Designing a nanobody against NifW

NifW is a nitrogenase-stabilizing and protective protein from Klebsiella pneumoniae. The site considered here spans helices and loops, and combines nonpolar side chains with several charged ones.

Target sequence: MMEWFYQIPGVDELRSAESFFQFFAVPYQPELLGRCSLPVLATFHRKLRAEVPLQNRLEDNDRAPWLLARRLLAESYQQQFQESGT

Starting nanobody, 124 residues: ELQLVESGGGLVQAGGSLTVSCAASGRGFYAHALGWSRQAPGKERELVAGIAVGGTTYYADSVKGRFTISRDNAKNTLYLQMNSLKPEDTAMYYCAARRGYRSSYDALENFDYWGQGTQVTVSG

Predicted starting complex, target first:
Amino acid sequence: MMEWFYQIPGVDELRSAESFFQFFAVPYQPELLGRCSLPVLATFHRKLRAEVPLQNRLEDNDRAPWLLARRLLAESYQQQFQESGT
Amino acid sequence: ELQLVESGGGLVQAGGSLTVSCAASGRGFYAHALGWSRQAPGKERELVAGIAVGGTTYYADSVKGRFTISRDNAKNTLYLQMNSLKPEDTAMYYCAARRGYRSSYDALENFDYWGQGTQVTVSG
């Protein structure tokens, strides 16, 4: 379930692939993202759904879900390019 | 709560460029709407640029096309790039922040946290 992701403050205002990358501060090349945004976001959604992070001390550490989502978005983006080592 | 510290102000010649920065410490920077306001002596404070939680930007008509606001949620830093500076841009520039809302647009005039300001002086 992705409820932990939707509880991240501000995430419900994100409208575009670029807004996710900017919000989570994940580096990207705009031309590359424009060509692969759908598979990147599909991979991101799949990874988010697979995660069930422990939600203790949300008021004391509201950055932990943000950092997790940041890592998963970065992994989803990198997967589009990590296969070139053939 | 969020603490804000501006830097990068100074003296610049008309037509020149300057970047001011705002370093934040505390919790939840990524969840705040942010803005730059300025105040010249004897004048009211004026919001010159704002950036919402989701990245939507606002600019006052007097600076549109010349100023660019941006944020880096990993470094907890807000920026204002000022180009084509004019003597009328001379002011104390303040960084400001307010917690974002889930169901309404940002009220960029109701900031909860303010920095101490950084002076920008444009000569010529």

Residues are numbered sequentially along each chain, not by an antibody scheme. Every structure and every effect on binding below comes from computation, not experiment.

At the start, the binder's CDR1 rests Tyr30 against target Phe23, Arg63 and Trp66, with a hydrogen bond to the Asp62 backbone. Binder Ala31 meets target Pro9, and CDR2 Val53 covers target Gly10 and Phe23. Framework Asn73 and Ala74 hydrogen-bond to target Phe23 and Arg63, respectively. Each candidate mutates the best binder so far, called the parent, and is compared with it.

Q: How does G54N in CDR2 affect affinity?

A: Predicted affinity decreases, so the parent stays. Binder Gly54 grazes target Glu13, Leu14 and Ser19, whereas the asparagine version cannot be placed reliably. A side chain here may crowd the surface or restrict the loop.

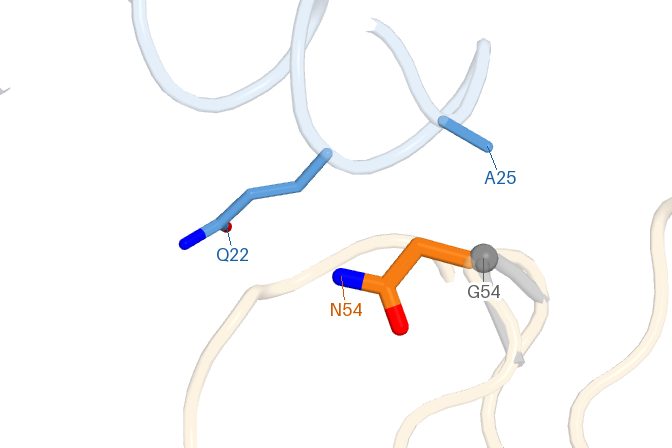
G54N near target Gln22 and Ala25, with the old binder overlaid on the new pose (old residue gray, new orange, target blue). Each close-up shows one of several predicted models, with close polar atoms joined by dashes; the discussion ignores those that don't recur across predictions.

Q: Are Y30F, V53L and Y101N likely to reinforce the interaction?

A: Yes, a slight gain is predicted, and this becomes the parent. Lacking the hydroxyl, binder Phe30 loses the bond to target Asp62 and trades Phe23 for Ile8. The longer binder Leu53 covers target Pro9 and Gly10, while CDR3 position 101 moves its faint contact from target Glu13 to Gly10 and Asp12. No single mutation can be credited.

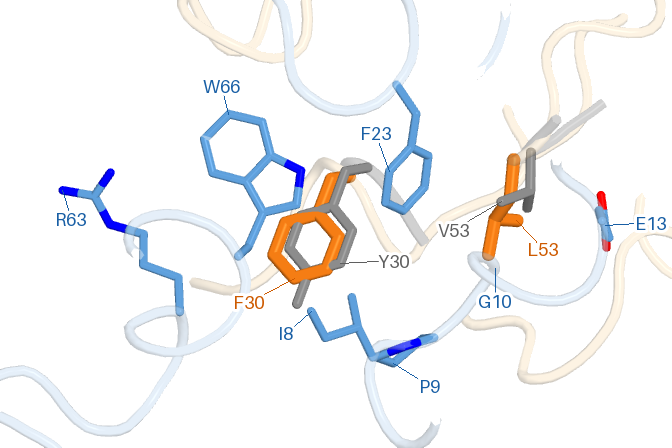
Y30F and V53L among target Ile8, Pro9, Gly10, Phe23 and Trp66.

Q: Does F30Y reduce affinity?

A: Probably, according to the prediction, so the parent stays. Binder Tyr30 keeps target Ile8 and Trp66, adds Pro9 and Phe23, and loses Arg63. New hydrogen bonds join binder Arg27 and Gly28 to target Asp62, and binder Asn101 to target Asp12. These contacts do not readily explain a decline.

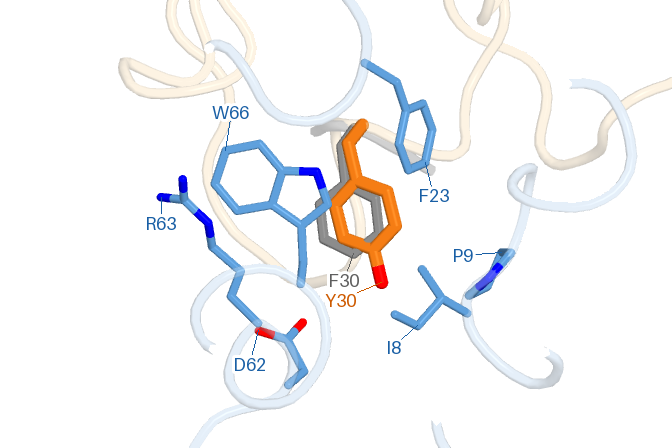
F30Y with target Ile8, Pro9, Phe23, Arg63 and Trp66.

Q: Is combining F30Y, A31M and L53W neutral for binding?

A: No, it is predicted to be very detrimental and is dropped. The parent's three side chains cover target Ile8, Pro9, Gly10, Arg63 and Trp66, but the candidate finds no dependable position. Enlarging both residues that meet target Pro9 may overfill that space.

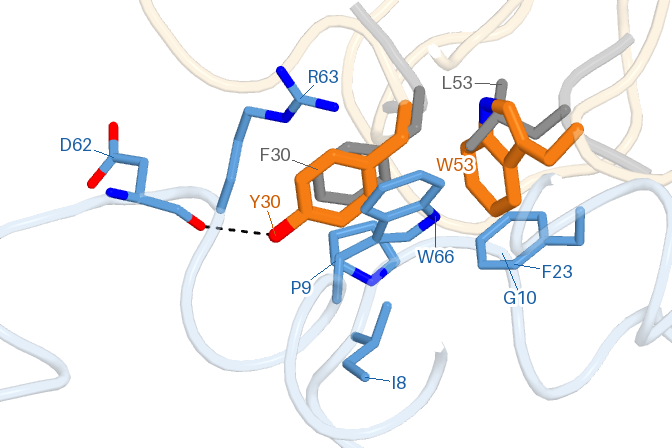
F30Y and L53W around target Pro9, Gly10, Phe23 and Trp66.

Q: What do A31L, G100V and S103K do to affinity?

A: Computed affinity falls sharply, and the parent stands. Binder Ala31 sits against target Pro9, while CDR3 Gly100 and Ser103 skim target Pro9 and Glu13, respectively. With all three enlarged, no convincing complex emerges, perhaps because of crowding near the proline.

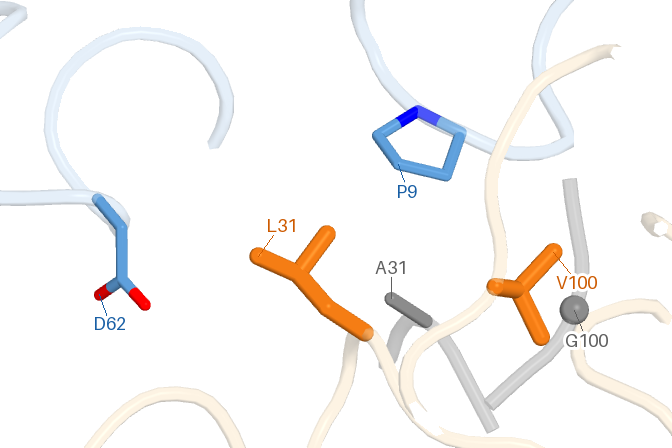
A31L and G100V with target Pro9 and Asp62.

Q: Should R27N, F30I and G54K strengthen the interaction?

A: No, they are expected to undermine it severely and are discarded. In the parent, Arg27 brushes target Asp62, Phe30 meets target Trp66, and the Gly54 backbone bonds to target Glu13. The candidate's placement is uncertain. Losing the ring or the glycine's flexibility could each contribute.

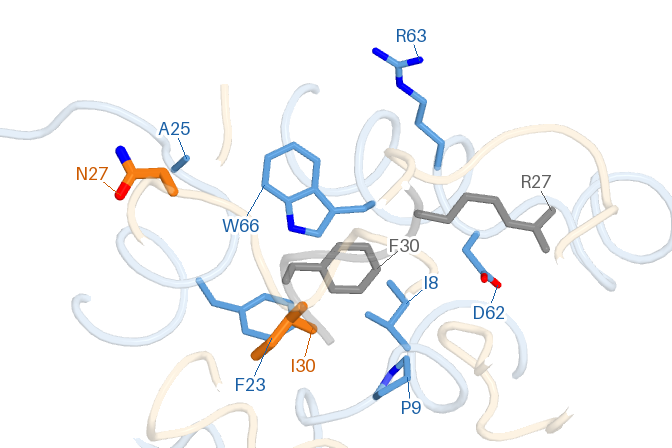
F30I and R27N near target Ile8, Phe23, Asp62 and Trp66.

Q: Do F30E, R99V and N101L lower affinity?

A: Yes, modelled affinity drops steeply, so the parent stays. No trustworthy arrangement is found. Binder Arg99 has no lasting contact in the parent and Asn101 only faint ones, so a plausible cause is Glu30, which puts a charge where a ring lay against nonpolar target Ile8 and Trp66.

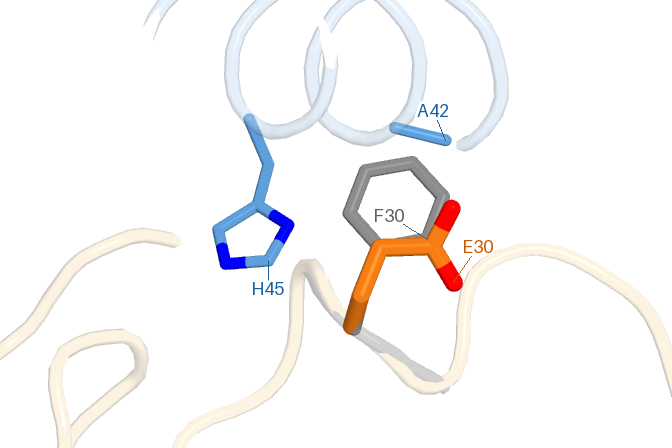
F30E with target Ala42 and His45, the old binder overlaid on the new pose.

Q: Are G28S, F30Y and Y58T together a neutral change?

A: No, they are predicted to be beneficial, and all three carry forward. Binder Ser28 lightly touches target Asp62, which the glycine did not steadily reach. Binder Tyr30 bonds to that residue's backbone and lies against target Ile8, Phe23 and Trp66, while binder Leu53 also gains Phe23. CDR2 position 58 has no lasting contact either way. Since F30Y alone probably hurts the same parent, the gain seems to need at least one companion mutation.

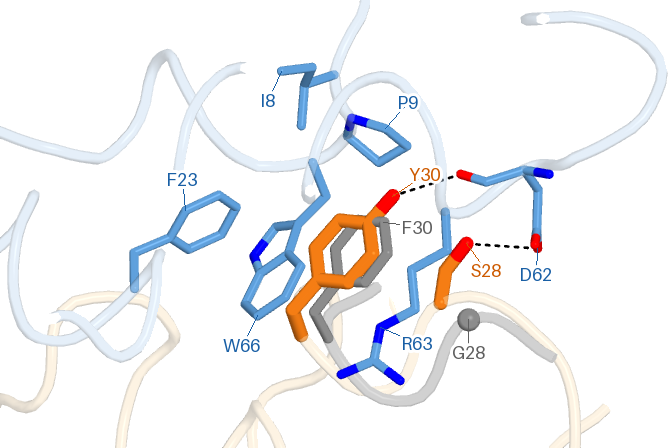
F30Y and G28S beside target Ile8, Phe23, Asp62 and Trp66.

Q: How does affinity respond to L53I, G55M and Y105R?

A: It decreases in the prediction, and the parent stays. The binder shifts: Ile53 meets target Pro9 instead of Gly10 and Phe23, and Met55 presses on target Gln22 and Phe23, where glycine only grazed Gln22. CDR3 position 105 makes no steady contact. Despite new hydrogen bonds, binder Tyr30 loses target Phe23 and binder Ala31 loses target Pro9, which may outweigh the gains.

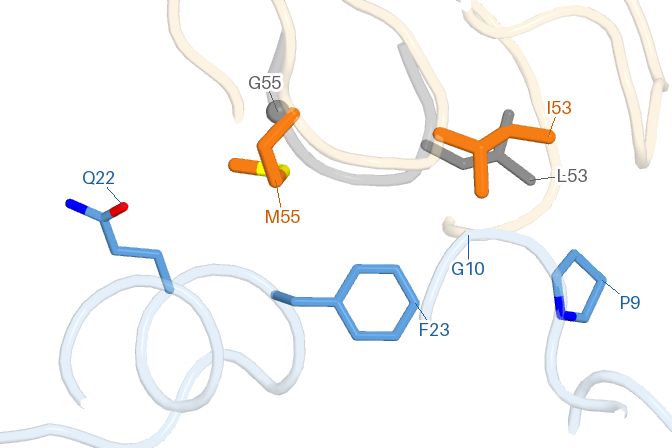
L53I and G55M with target Pro9, Gly10, Gln22 and Phe23, the old binder overlaid on the new pose.

Q: Is the interaction likely to be reinforced by Y30I, L53W and G54L?

A: No, it is predicted to be much weaker, and the candidate is dropped. Binder Tyr30 and Leu53 share target Phe23 in the parent, with Gly54 near target Leu14, Ser19 and Gln22. The candidate has no reliable fit, possibly because it removes a ring from CDR1 while crowding CDR2.

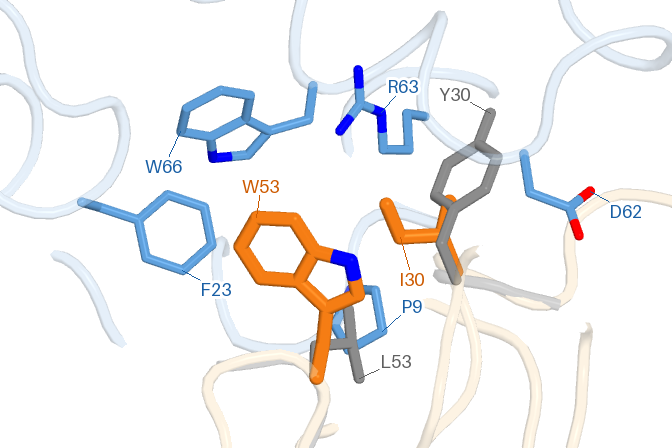
Y30I and L53W near target Pro9, Phe23 and Trp66, the old binder overlaid on the new pose.

Q: Does N101T reduce affinity?

A: No, predicted affinity seems steady, and the parent is kept. Binder Asn101 skims target Gly10, Asp12 and Glu13, whereas threonine rests against Glu13 and hydrogen-bonds to it. The new bond may merely replace one with water.

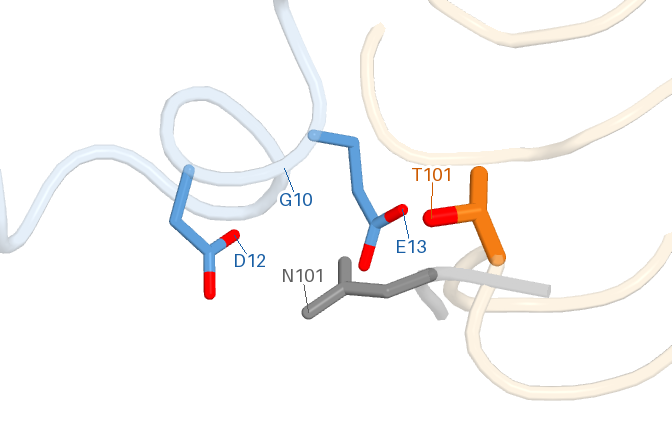
N101T beside target Gly10, Asp12 and Glu13.

Q: Is N101R neutral as far as binding goes?

A: Yes, it is computed to be about neutral, so Asn101 stays. Arginine replaces faint contacts with a salt bridge to target Asp12, plus packing and a backbone hydrogen bond with Glu13. However, binder Arg27 loses its contact with target Asp62. That loss, or the cost of stripping water from charges, may cancel the benefit.

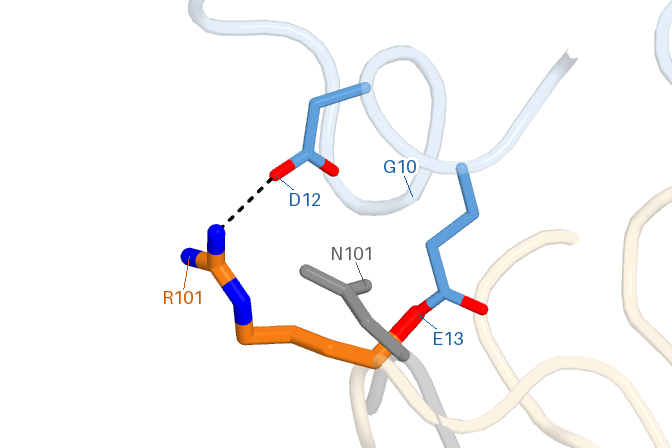
N101R beside target Gly10, Asp12 and Glu13.

Q: What is the effect of S28N, G54S and S103N on affinity?

A: Predicted affinity decreases, and none is kept. Binder positions 28 and 54 still make only light contacts, while position 103 loses its touch on target Glu13. Binder Arg102 also comes close to target Arg15, so charge repulsion may contribute.

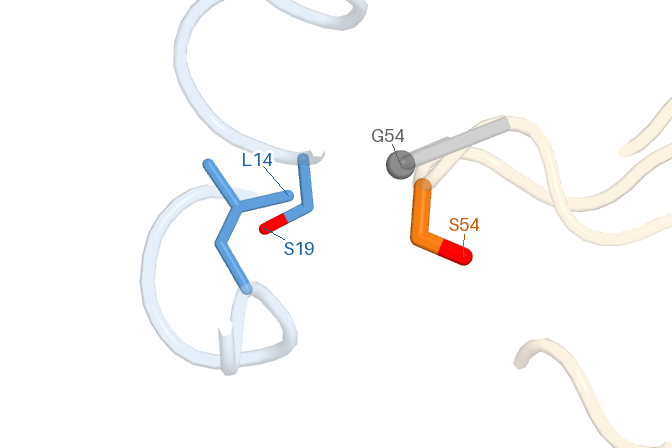
G54S with target Leu14 and Ser19.

Q: Is Y105R alone likely to reinforce the interaction?

A: Yes, it is predicted to, and this becomes the parent. Neither side chain at this CDR3 position steadily touches the target, although binder Tyr30 gains target Pro9. The contacts leave the cause unclear; a change in loop shape or longer-range attraction to the site's acidic residues is possible.

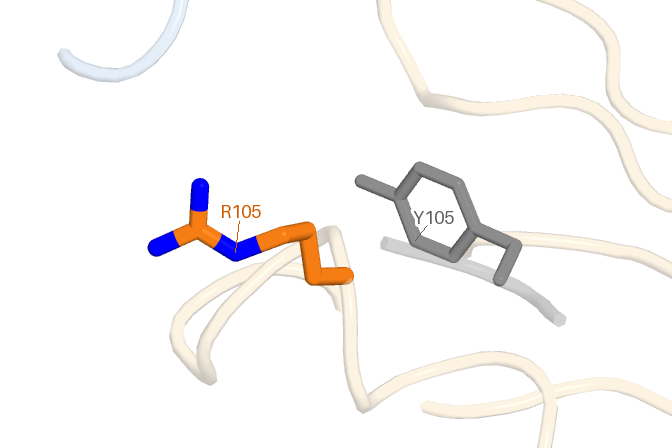
Y105R with the old binder overlaid on the new pose and no target residue close enough to draw.

Q: Does L53V lower affinity?

A: No, modelled affinity seems unchanged, and Leu53 stays. The shorter valine still covers target Gly10 and Phe23 and adds Glu13, suggesting that either side chain fills this space adequately.

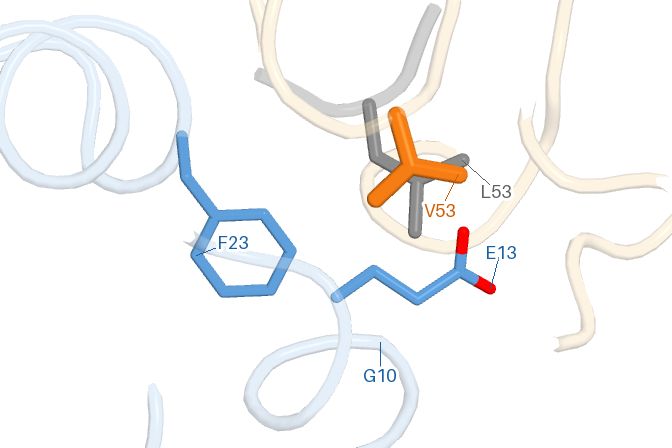
L53V against target Gly10, Glu13 and Phe23.

The best design carries G28S, V53L, Y58T, Y101N and Y105R. It is predicted to bind far better than the start, with moderate confidence in its modelled interface.

Final sequence: ELQLVESGGGLVQAGGSLTVSCAASGRSFYAHALGWSRQAPGKERELVAGIALGGTTTYADSVKGRFTISRDNAKNTLYLQMNSLKPEDTAMYYCAARRGNRSSRDALENFDYWGQGTQVTVSG

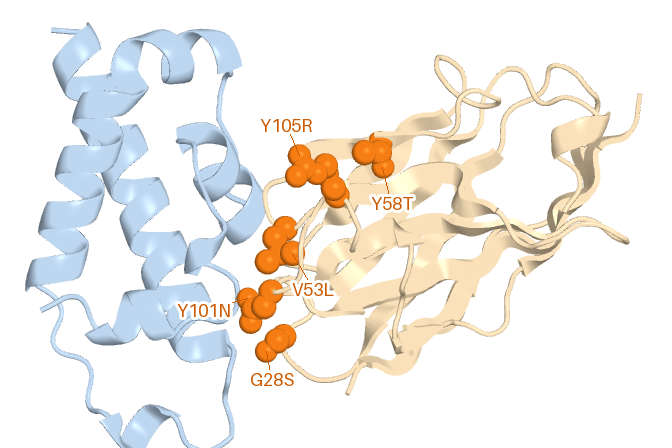
The final complex, with the target pale blue, the binder pale orange and side chains that differ from the start as orange spheres.

The predictions favor an aromatic ring at binder position 30, where tyrosine lies against target Ile8, Pro9, Phe23 and Trp66 and bonds to the Asp62 backbone. They also favor a small Ala31 against target Pro9, leucine or valine at binder position 53 over target Gly10 and Phe23, and glycine at binder position 54.

Polar contacts surround this core. Binder Arg27 forms a salt bridge with target Asp60, binder Ser28 bonds to target Asp62, and the framework backbones of Asn73 and Ala74 bond to target Arg63. In CDR3, position 101 accepts asparagine, threonine or arginine about equally, and position 105 prefers arginine to tyrosine.

The predictions argue against replacing binder Gly54, removing the ring at 30, enlarging 31 or putting tryptophan at 53, although the evidence for the last three comes only from combined mutations.